Student: What stands out at this site on the DUF2247 family protein from Clostridium?

Tutor: A tyrosine in a loop, flanked by helices bearing phenylalanines and polar side chains. Every structure and binding outcome here is a computed prediction, not a measurement.

Student: Here is the target: MKYTLQLLKDNNLECNWNTLYVGRQLGLISHSVVTKFALEIVEYNEDFDNELILELAWDLEEAESDRILESLINQIYGSGINEESIEWDIEKRKWRYCVLSDICKRINDEQGIYEEVEEIFSLFKYPSDMNELFRNISDKHFYSTEKQEDIVNSMKKLISKFSEKELGELNTKN

And the starting minibinder: MTKREEKRERIIRQFGGLFMVAAIDVLEETGDDSPEEKERYRQAAKALKRKLRETGTVTIEDGEEVLADKEFVPELIERLLD

Predicted starting complex, target first:
Amino acid sequence: MKYTLQLLKDNNLECNWNTLYVGRQLGLISHSVVTKFALEIVEYNEDFDNELILELAWDLEEAESDRILESLINQIYGSGINEESIEWDIEKRKWRYCVLSDICKRINDEQGIYEEVEEIFSLFKYPSDMNELFRNISDKHFYSTEKQEDIVNSMKKLISKFSEKELGELNTKN
Amino acid sequence: MTKREEKRERIIRQFGGLFMVAAIDVLEETGDDSPEEKERYRQAAKALKRKLRETGTVTIEDGEEVLADKEFVPELIERLLD
């Protein structure tokens, strides 16, 4: 499953280098998305001289692009990020909100919604905070006797409830 | 595809999802709820689903072989044979 930066823009969410790194690590975006982001930065700044960003703007192979991106994050932020970092959790939640919102907008059949939620659960490495969502979506999919349209609407309500809570927590910066 | 074949494909398709719901319930109850354990049960679900497709049945012994866990598998298989 591959997305673009338009997904973040459509949800009014900021994209930074950590956003791109996490998106790459989760398999949500291709390395060409990183190239495009770097190229746009270079194009808007005639005096730009960051060597790593200039390299990312070039048409690199996937592995080299990922290595340069990781180096850039260390250069800009003073340290890398990993799955234990607060920054990782923030960016993971931004991506998760966006992809779940996309499911609700794009998919209108019960089987399709179930399959995409299952895939998202797996891509985000089975996070415990999604156990209830997955269980409830599965219950609607496997056990509901409602009409198909009503099942789809119920699934979308479950997804939206999870997504709205996620966005609320992202906005709470105490 | 006949109605009988359609029903069989639906059961096979549902197996993986129902297996994972049951696995999550057990992992929460035992305090072993981790990405590594969920991935292990997901891989087991794939193996058992293939057995179900090839032979038409999955037994408690099949689950024990795939998972090497005799306490969990009987409950899980019983939930799925309903």
């Amino acid at each position: 499953m591959k997305y673009t930066l338009q997904l973040l823009k459509d949800n009014n969410l900021e994209c930074n280098w950590n956003t791109l790194y996490v998106g790459r690590q989760l398999g949500l975006i291709s390395h060409s998305v990183v190239t495009k982001f770097a190229l746009e930065i270079v194009e808007y700044n005639e005096d730009f001289d960051n060597e790593l960003i200039l390299e990312l703007a070039w048409d690199l192979e996937e592995a080299e692009s990922d290595r340069i991106l990781e180096s850039l994050i260390n250069q800009i932020y003073g340290s890398g990020i990993n799955e234990e970092s607060i920054e990782w959790d923030i960016e993971k939640r931004k991506w998760r909100y966006c992809v779940l919102s996309d499911i609700c907008k794009r998919i209108n059949d019960e089987q399709g919604i179930y399959e995409e939620v299952e895939e998202i659960f797996s891509l985000f490495k089975y996070p415990s905070d999604m156990n209830e969502l997955f269980r409830n979506i599965s219950d609607k999919h496997f056990y509901s006797t409602e009409k198909q349209e009503d099942i789809v609407n119920s699934m979308k309500k479950l997804i939206s409830k999870f997504s709205e809570k996620e966005l609320g927590e992202l906005n709470t910066k105490n | 595809m006949t109605k009988r074949e359609e029903k069989r494909e639906r059961i096979i398709r549902q197996f993986g999802g129902l297996f994972m719901v049951a696995a999550i319930d057990v992992l929460e109850e035992t305090g072993d709820d981790s990405p590594e354990e969920k991935e292990r049960y997901r891989q087991a679900a794939k193996a058992l689903k293939r057995k179900l497709r090839e032979t038409g049945t999955v037994t408690i012994e099949d689950g024990e072989e795939v998972l090497a866990d005799k306490e969990f598998v009987p409950e899980l298989i019983e939930r799925l044979l309903d």

How do they meet?

Tutor: Residues numbered above 100 are the target's; the rest are the binder's. Binder helix 1 lies along Phe121, Phe134, Phe142 and Tyr143, while helix 2 meets that loop tyrosine, Tyr126.

Student: Is Leu18 to Glu, with Glu39 to Arg and Arg42 to Tyr, an upgrade over the start?

Tutor: No, it's a predicted downgrade. Leu18 in helix 1 packs against Phe142 and Tyr143, while Glu39 and Arg42 in helix 2 hydrogen-bond to Tyr126. The variant has no reliable placement. A charge may suit that aromatic patch poorly, but the edits can't be separated.

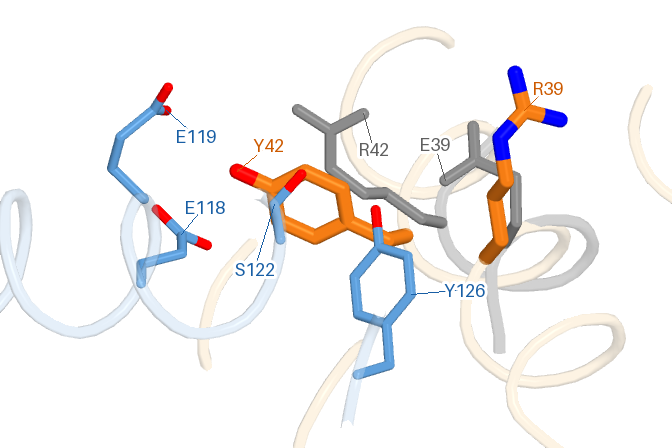
Arg42 to Tyr and Glu39 to Arg near Glu118, Glu119, Ser122 and Tyr126, with old side chains gray, new ones orange and target residues blue. Here and below, any dashes link polar atoms that lie close in one sampled model; the text counts only contacts that most of the models share.

Student: I'm deciding whether to order Lys38 to Asn with Glu39 to Asp. Better or worse?

Tutor: Much worse in the prediction, with no settled pose. Lys38 in helix 2 lies against Tyr126 and hydrogen-bonds to its backbone and to Asn131. Both replacements are shorter and may fall short of their partners.

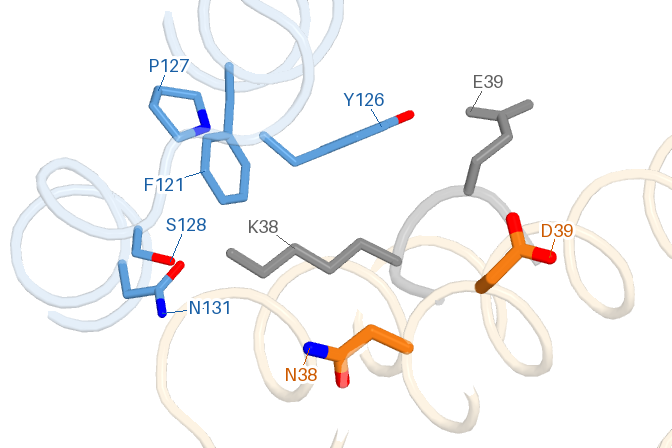
Lys38 to Asn and Glu39 to Asp, laid onto the earlier pose near Tyr126 and Asn131.

Student: Describe how the Ile24 to Leu variant binds.

Tutor: More weakly than the running best, the model says. Ile24 in helix 1 nestles against Phe121, Asn131 and Phe134, whereas the leucine variant's position is uncertain. These side chains are the same size but branch differently, so shape probably matters.

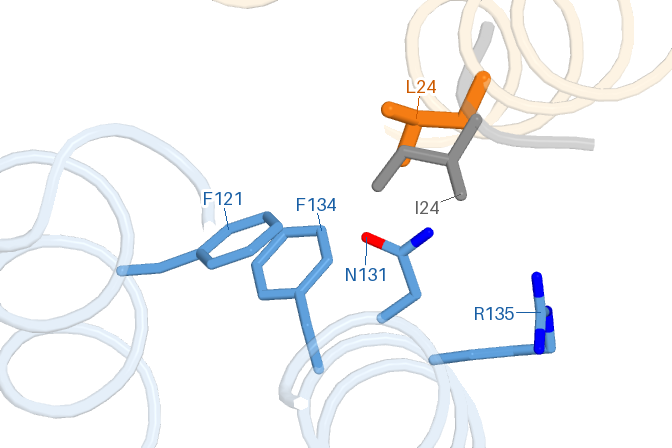
Ile24 to Leu, laid onto the earlier pose near Phe121, Asn131 and Phe134.

Student: Rate Glu28 to Asp.

Tutor: Very harmful, by prediction. Glu28 in helix 1 hydrogen-bonds to Asn131 and forms a salt bridge with Arg135. Aspartate keeps the charge, yet no dependable pose emerges, suggesting that glutamate's extra carbon supplies necessary reach.

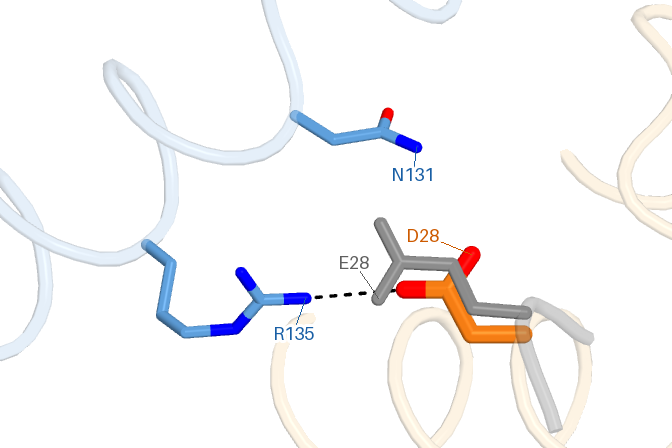
Glu28 to Asp beside Asn131 and Arg135.

Student: Is Ile24 to Val with Asp33 to Thr an upgrade?

Tutor: No, it's a steep predicted downgrade, without a clear docking position. Valine offers the phenylalanines less surface, and threonine removes the loop carboxylate that hydrogen-bonds to Ser128 and Asn131. Either could be responsible.

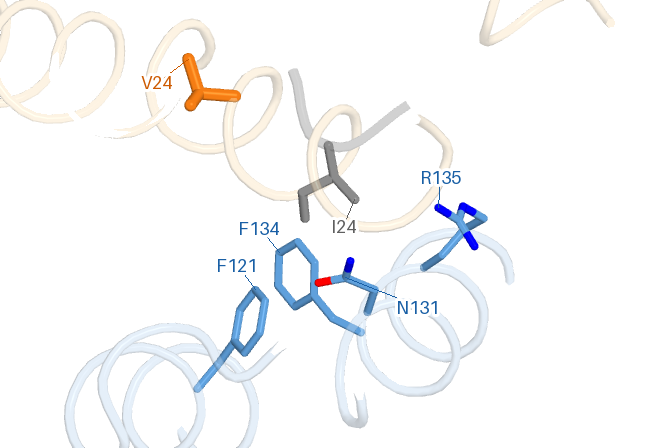
Ile24 to Val, laid onto the earlier pose near Phe121, Asn131 and Phe134.

Student: Would Ile24 to Phe with Asp33 to Met bind better or worse?

Tutor: Far worse, as modelled, and the pose is unresolved. A ring may crowd isoleucine's spot, while methionine is a poor substitute for aspartate's hydrogen bonds. Their separate effects are unknown.

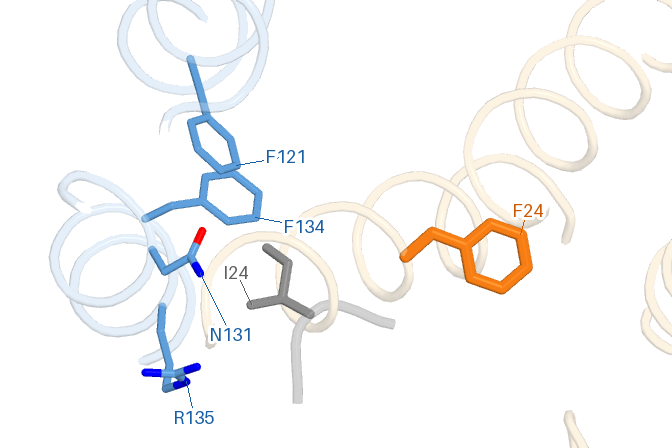
Ile24 to Phe, laid onto the earlier pose near Phe121, Asn131 and Phe134.

Student: Describe binding with Arg13 to Phe and Leu80 to Ala.

Tutor: It's predicted to be much tighter, so this becomes the running best. Arg13 in helix 1 has no lasting target contact, whereas Phe13 packs against Tyr114, Glu115 and Phe142. That added surface could help, but position 80 in helix 4, though it holds no steady contact before or after, may contribute indirectly.

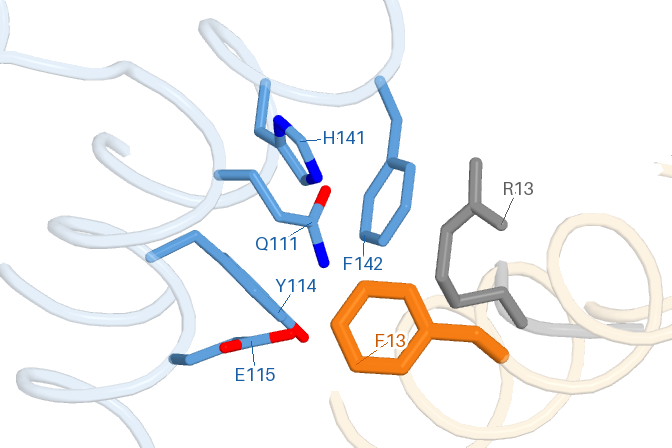
Arg13 to Phe near Tyr114, Glu115 and Phe142.

Student: Rate Leu18 to Met.

Tutor: Beneficial, the prediction says, and it carries forward. Methionine touches Phe142 and Tyr143 as leucine does, and its flexible chain may fit those rings more comfortably. Elsewhere, Arg42 gains a salt bridge with Glu118.

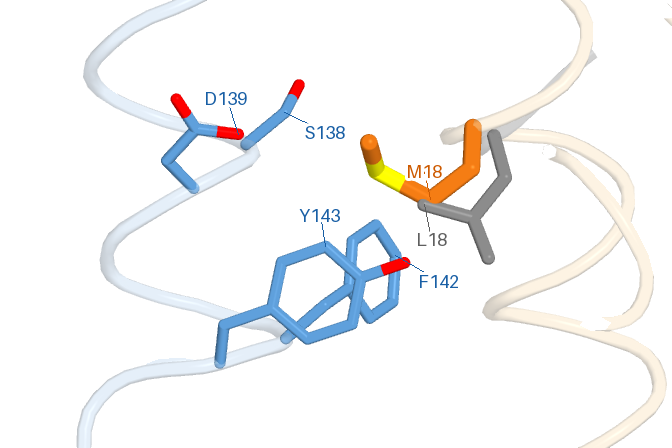
Leu18 to Met beside Phe142 and Tyr143.

Student: Is Gln14 to Ala an upgrade?

Tutor: No, it's a large computed downgrade. In the running best, Gln14 in helix 1 rests on Phe142 and hydrogen-bonds to Tyr143. Alanine keeps only the Phe142 contact, so reaching Tyr143 seems important.

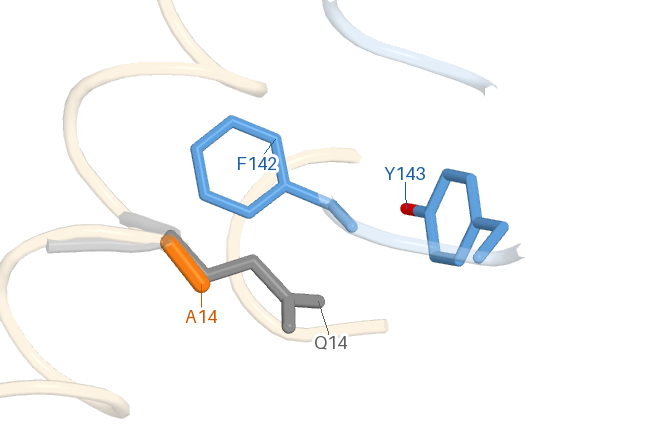
Gln14 to Ala beside Phe142 and Tyr143.

Student: Should I order Gln14 to Ala combined with Met20 to Phe?

Tutor: Predicted binding drops sharply. Met20 in helix 1 touches Phe134, and phenylalanine adds Phe121 and Tyr126. Val21 also gains Ser138, and Arg42 a salt bridge with Glu119. These additions apparently can't offset the alanine, which again loses Tyr143.

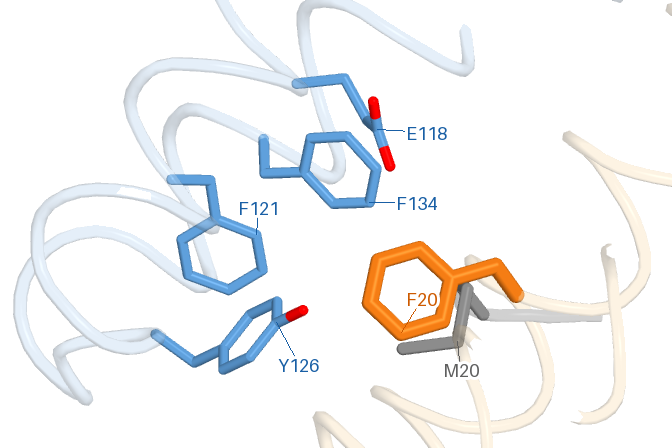
Met20 to Phe among Glu118, Phe121, Tyr126 and Phe134.

Student: Describe how Lys38 to Asp binds.

Tutor: Far more weakly in the model, with no trustworthy pose. Lysine donates hydrogen bonds to the Tyr126 backbone and Asn131. Short, negative aspartate probably can neither replace them nor cover the ring.

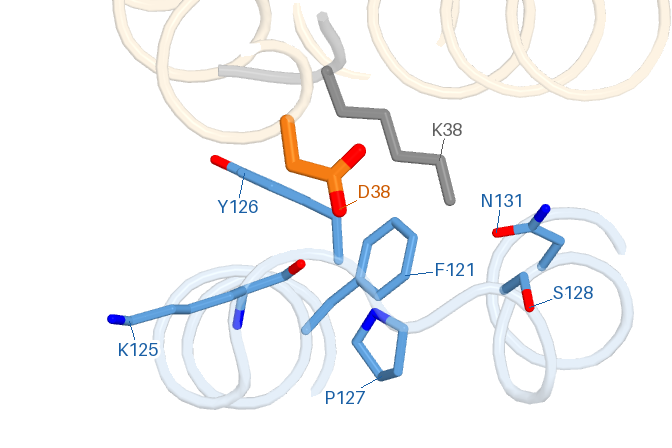
Lys38 to Asp near Tyr126, Pro127, Ser128 and Asn131.

Student: Rate Gln14 to Ala with Lys70 to Pro.

Tutor: Strongly harmful, by prediction, and the placement becomes uncertain. Lys70 is a loop residue without steady target contact. Proline might strain that loop, but the alanine is already costly alone.

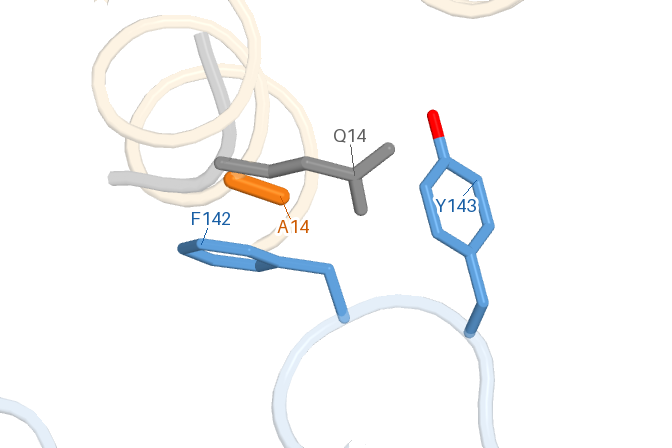
Gln14 to Ala near Phe142 and Tyr143.

Student: Is Gly16 to Arg an upgrade?

Tutor: No, it's a major predicted downgrade, lacking a convincing pose. Gly16 in helix 1 has no regular target partner, so contacts don't explain this. Perhaps the binder's own fold has no room for arginine.

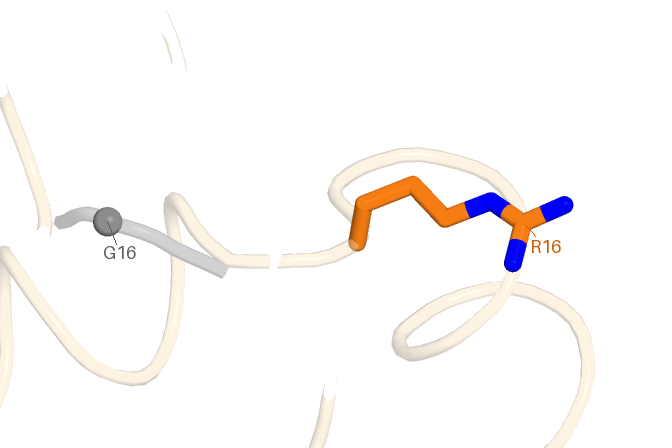
Gly16 to Arg, laid onto the earlier pose, with no target residue close enough to draw.

Student: Better or worse with Phe13 to Arg, Asp25 to Asn and Arg42 to His?

Tutor: Better; predicted binding improves, and this becomes the running best. Arg13 gives up phenylalanine's packing on Tyr114 and Glu115, keeps Gln111 and Phe142, and hydrogen-bonds to Gln111 and His141. In helix 1, Asn25 replaces a salt bridge to Arg135 with a hydrogen bond. His42 trades arginine's Glu118 salt bridge and Ser122 hydrogen bond for packing and hydrogen bonds with both Glu118 and Tyr126. Met20 also reaches Tyr126. No single edit earns the credit, but position 13 evidently needn't be aromatic.

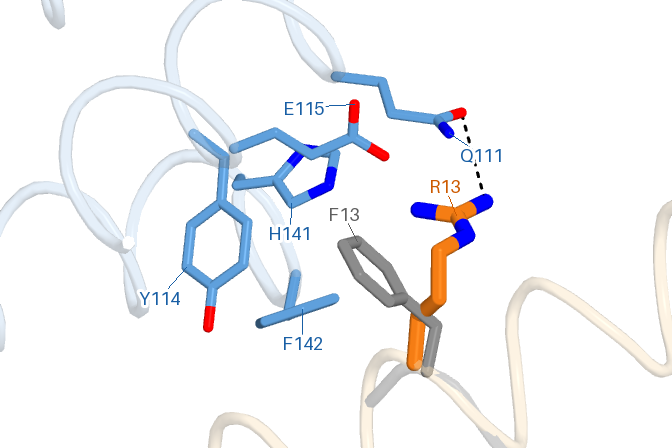
Phe13 to Arg near Gln111, Tyr114, Glu115, His141 and Phe142.

Student: Describe binding with Met18 to Tyr, Met20 to Val and Glu39 to Trp.

Tutor: It's expected to be much weaker. Tyr18 still touches Tyr143 and Trp39 still touches Tyr126, so the bigger rings find no new partners. Val20 keeps Phe134 but loses Tyr126, and Arg13 slips off Phe142. Poorer packing is plausible, though the blame can't be divided.

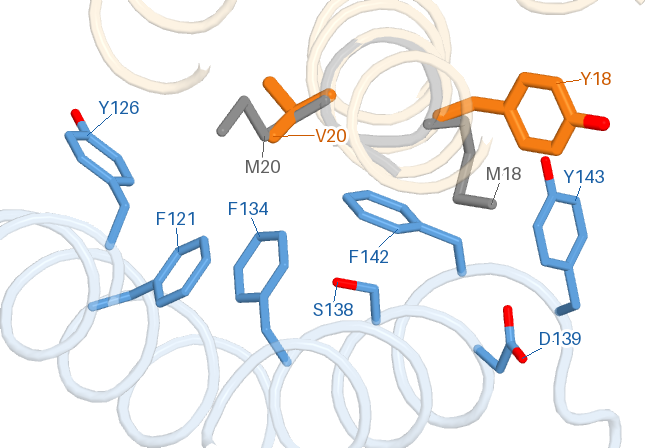
Met18 to Tyr and Met20 to Val near Tyr126, Phe134, Phe142 and Tyr143.

Student: Rate Met20 to Phe alone.

Tutor: Neutral, as far as the prediction goes, so methionine stays. The ring keeps Tyr126 and Phe134 and adds Phe121, while Arg13 gains packing on His141. More contacts needn't mean tighter predicted binding.

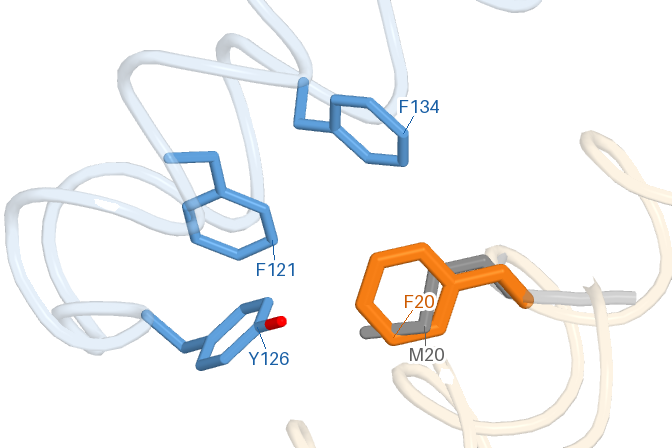
Met20 to Phe among Phe121, Tyr126 and Phe134.

Student: Is Gln14 to Ser, with Lys38 to Arg and Glu39 to Arg, an upgrade?

Tutor: No, it's a severe predicted downgrade, with no firm pose. Serine may be too short to pack against Phe142 and Tyr143 as glutamine does. Arg38 keeps lysine's charge but changes its shape, and Arg39 reverses a charge beside Tyr126. Any of these could matter.

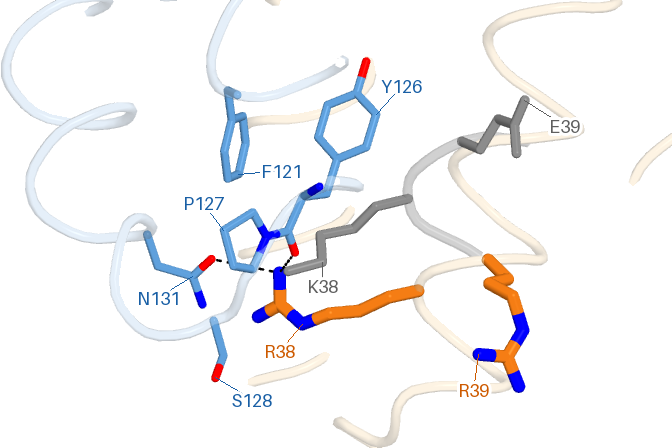
Lys38 to Arg and Glu39 to Arg, laid near Tyr126, Pro127, Ser128 and Asn131.

Student: Which design is best overall?

Tutor: The one carrying Leu18 to Met, Asp25 to Asn, Arg42 to His and Leu80 to Ala, with Arg13 restored. It has a confidently modelled interface and is predicted to bind far better than the start: MTKREEKRERIIRQFGGMFMVAAINVLEETGDDSPEEKERYHQAAKALKRKLRETGTVTIEDGEEVLADKEFVPELIERALD

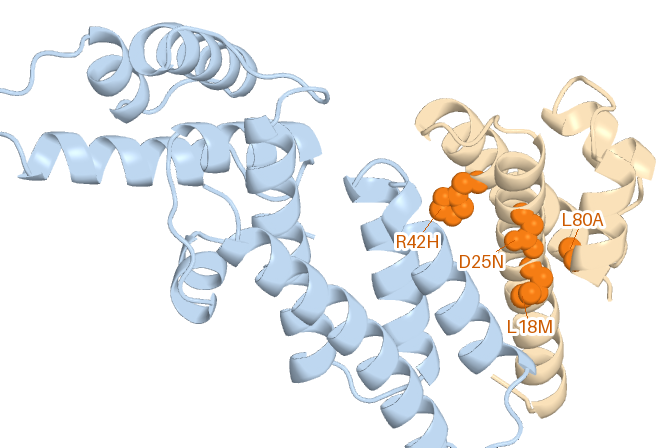
The whole final complex, target pale blue and binder pale orange, with side chains that differ from the start as orange spheres.

Student: What does this target want from a binder?

Tutor: The predictions favor well-fitted hydrophobic side chains on helix 1: Ile24 against Phe121 and Phe134, Val21 beside Phe134, methionine or phenylalanine at 20, and flexible Met18 against Tyr143. They also favor polar side chains with reach: Gln14 at Phe142 and Tyr143, Glu28 at Asn131 and Arg135, and Lys38 at Tyr126 and Asn131.

Arg13, Asn25 and His42 supply hydrogen bonds in the best design, but are supported only as a group. Asp33 and Glu39 seem worth keeping, though neither is changed alone. The predictions argue against shortening 14, 28 or 38, swapping Ile24 even for leucine, and putting arginine in place of Gly16.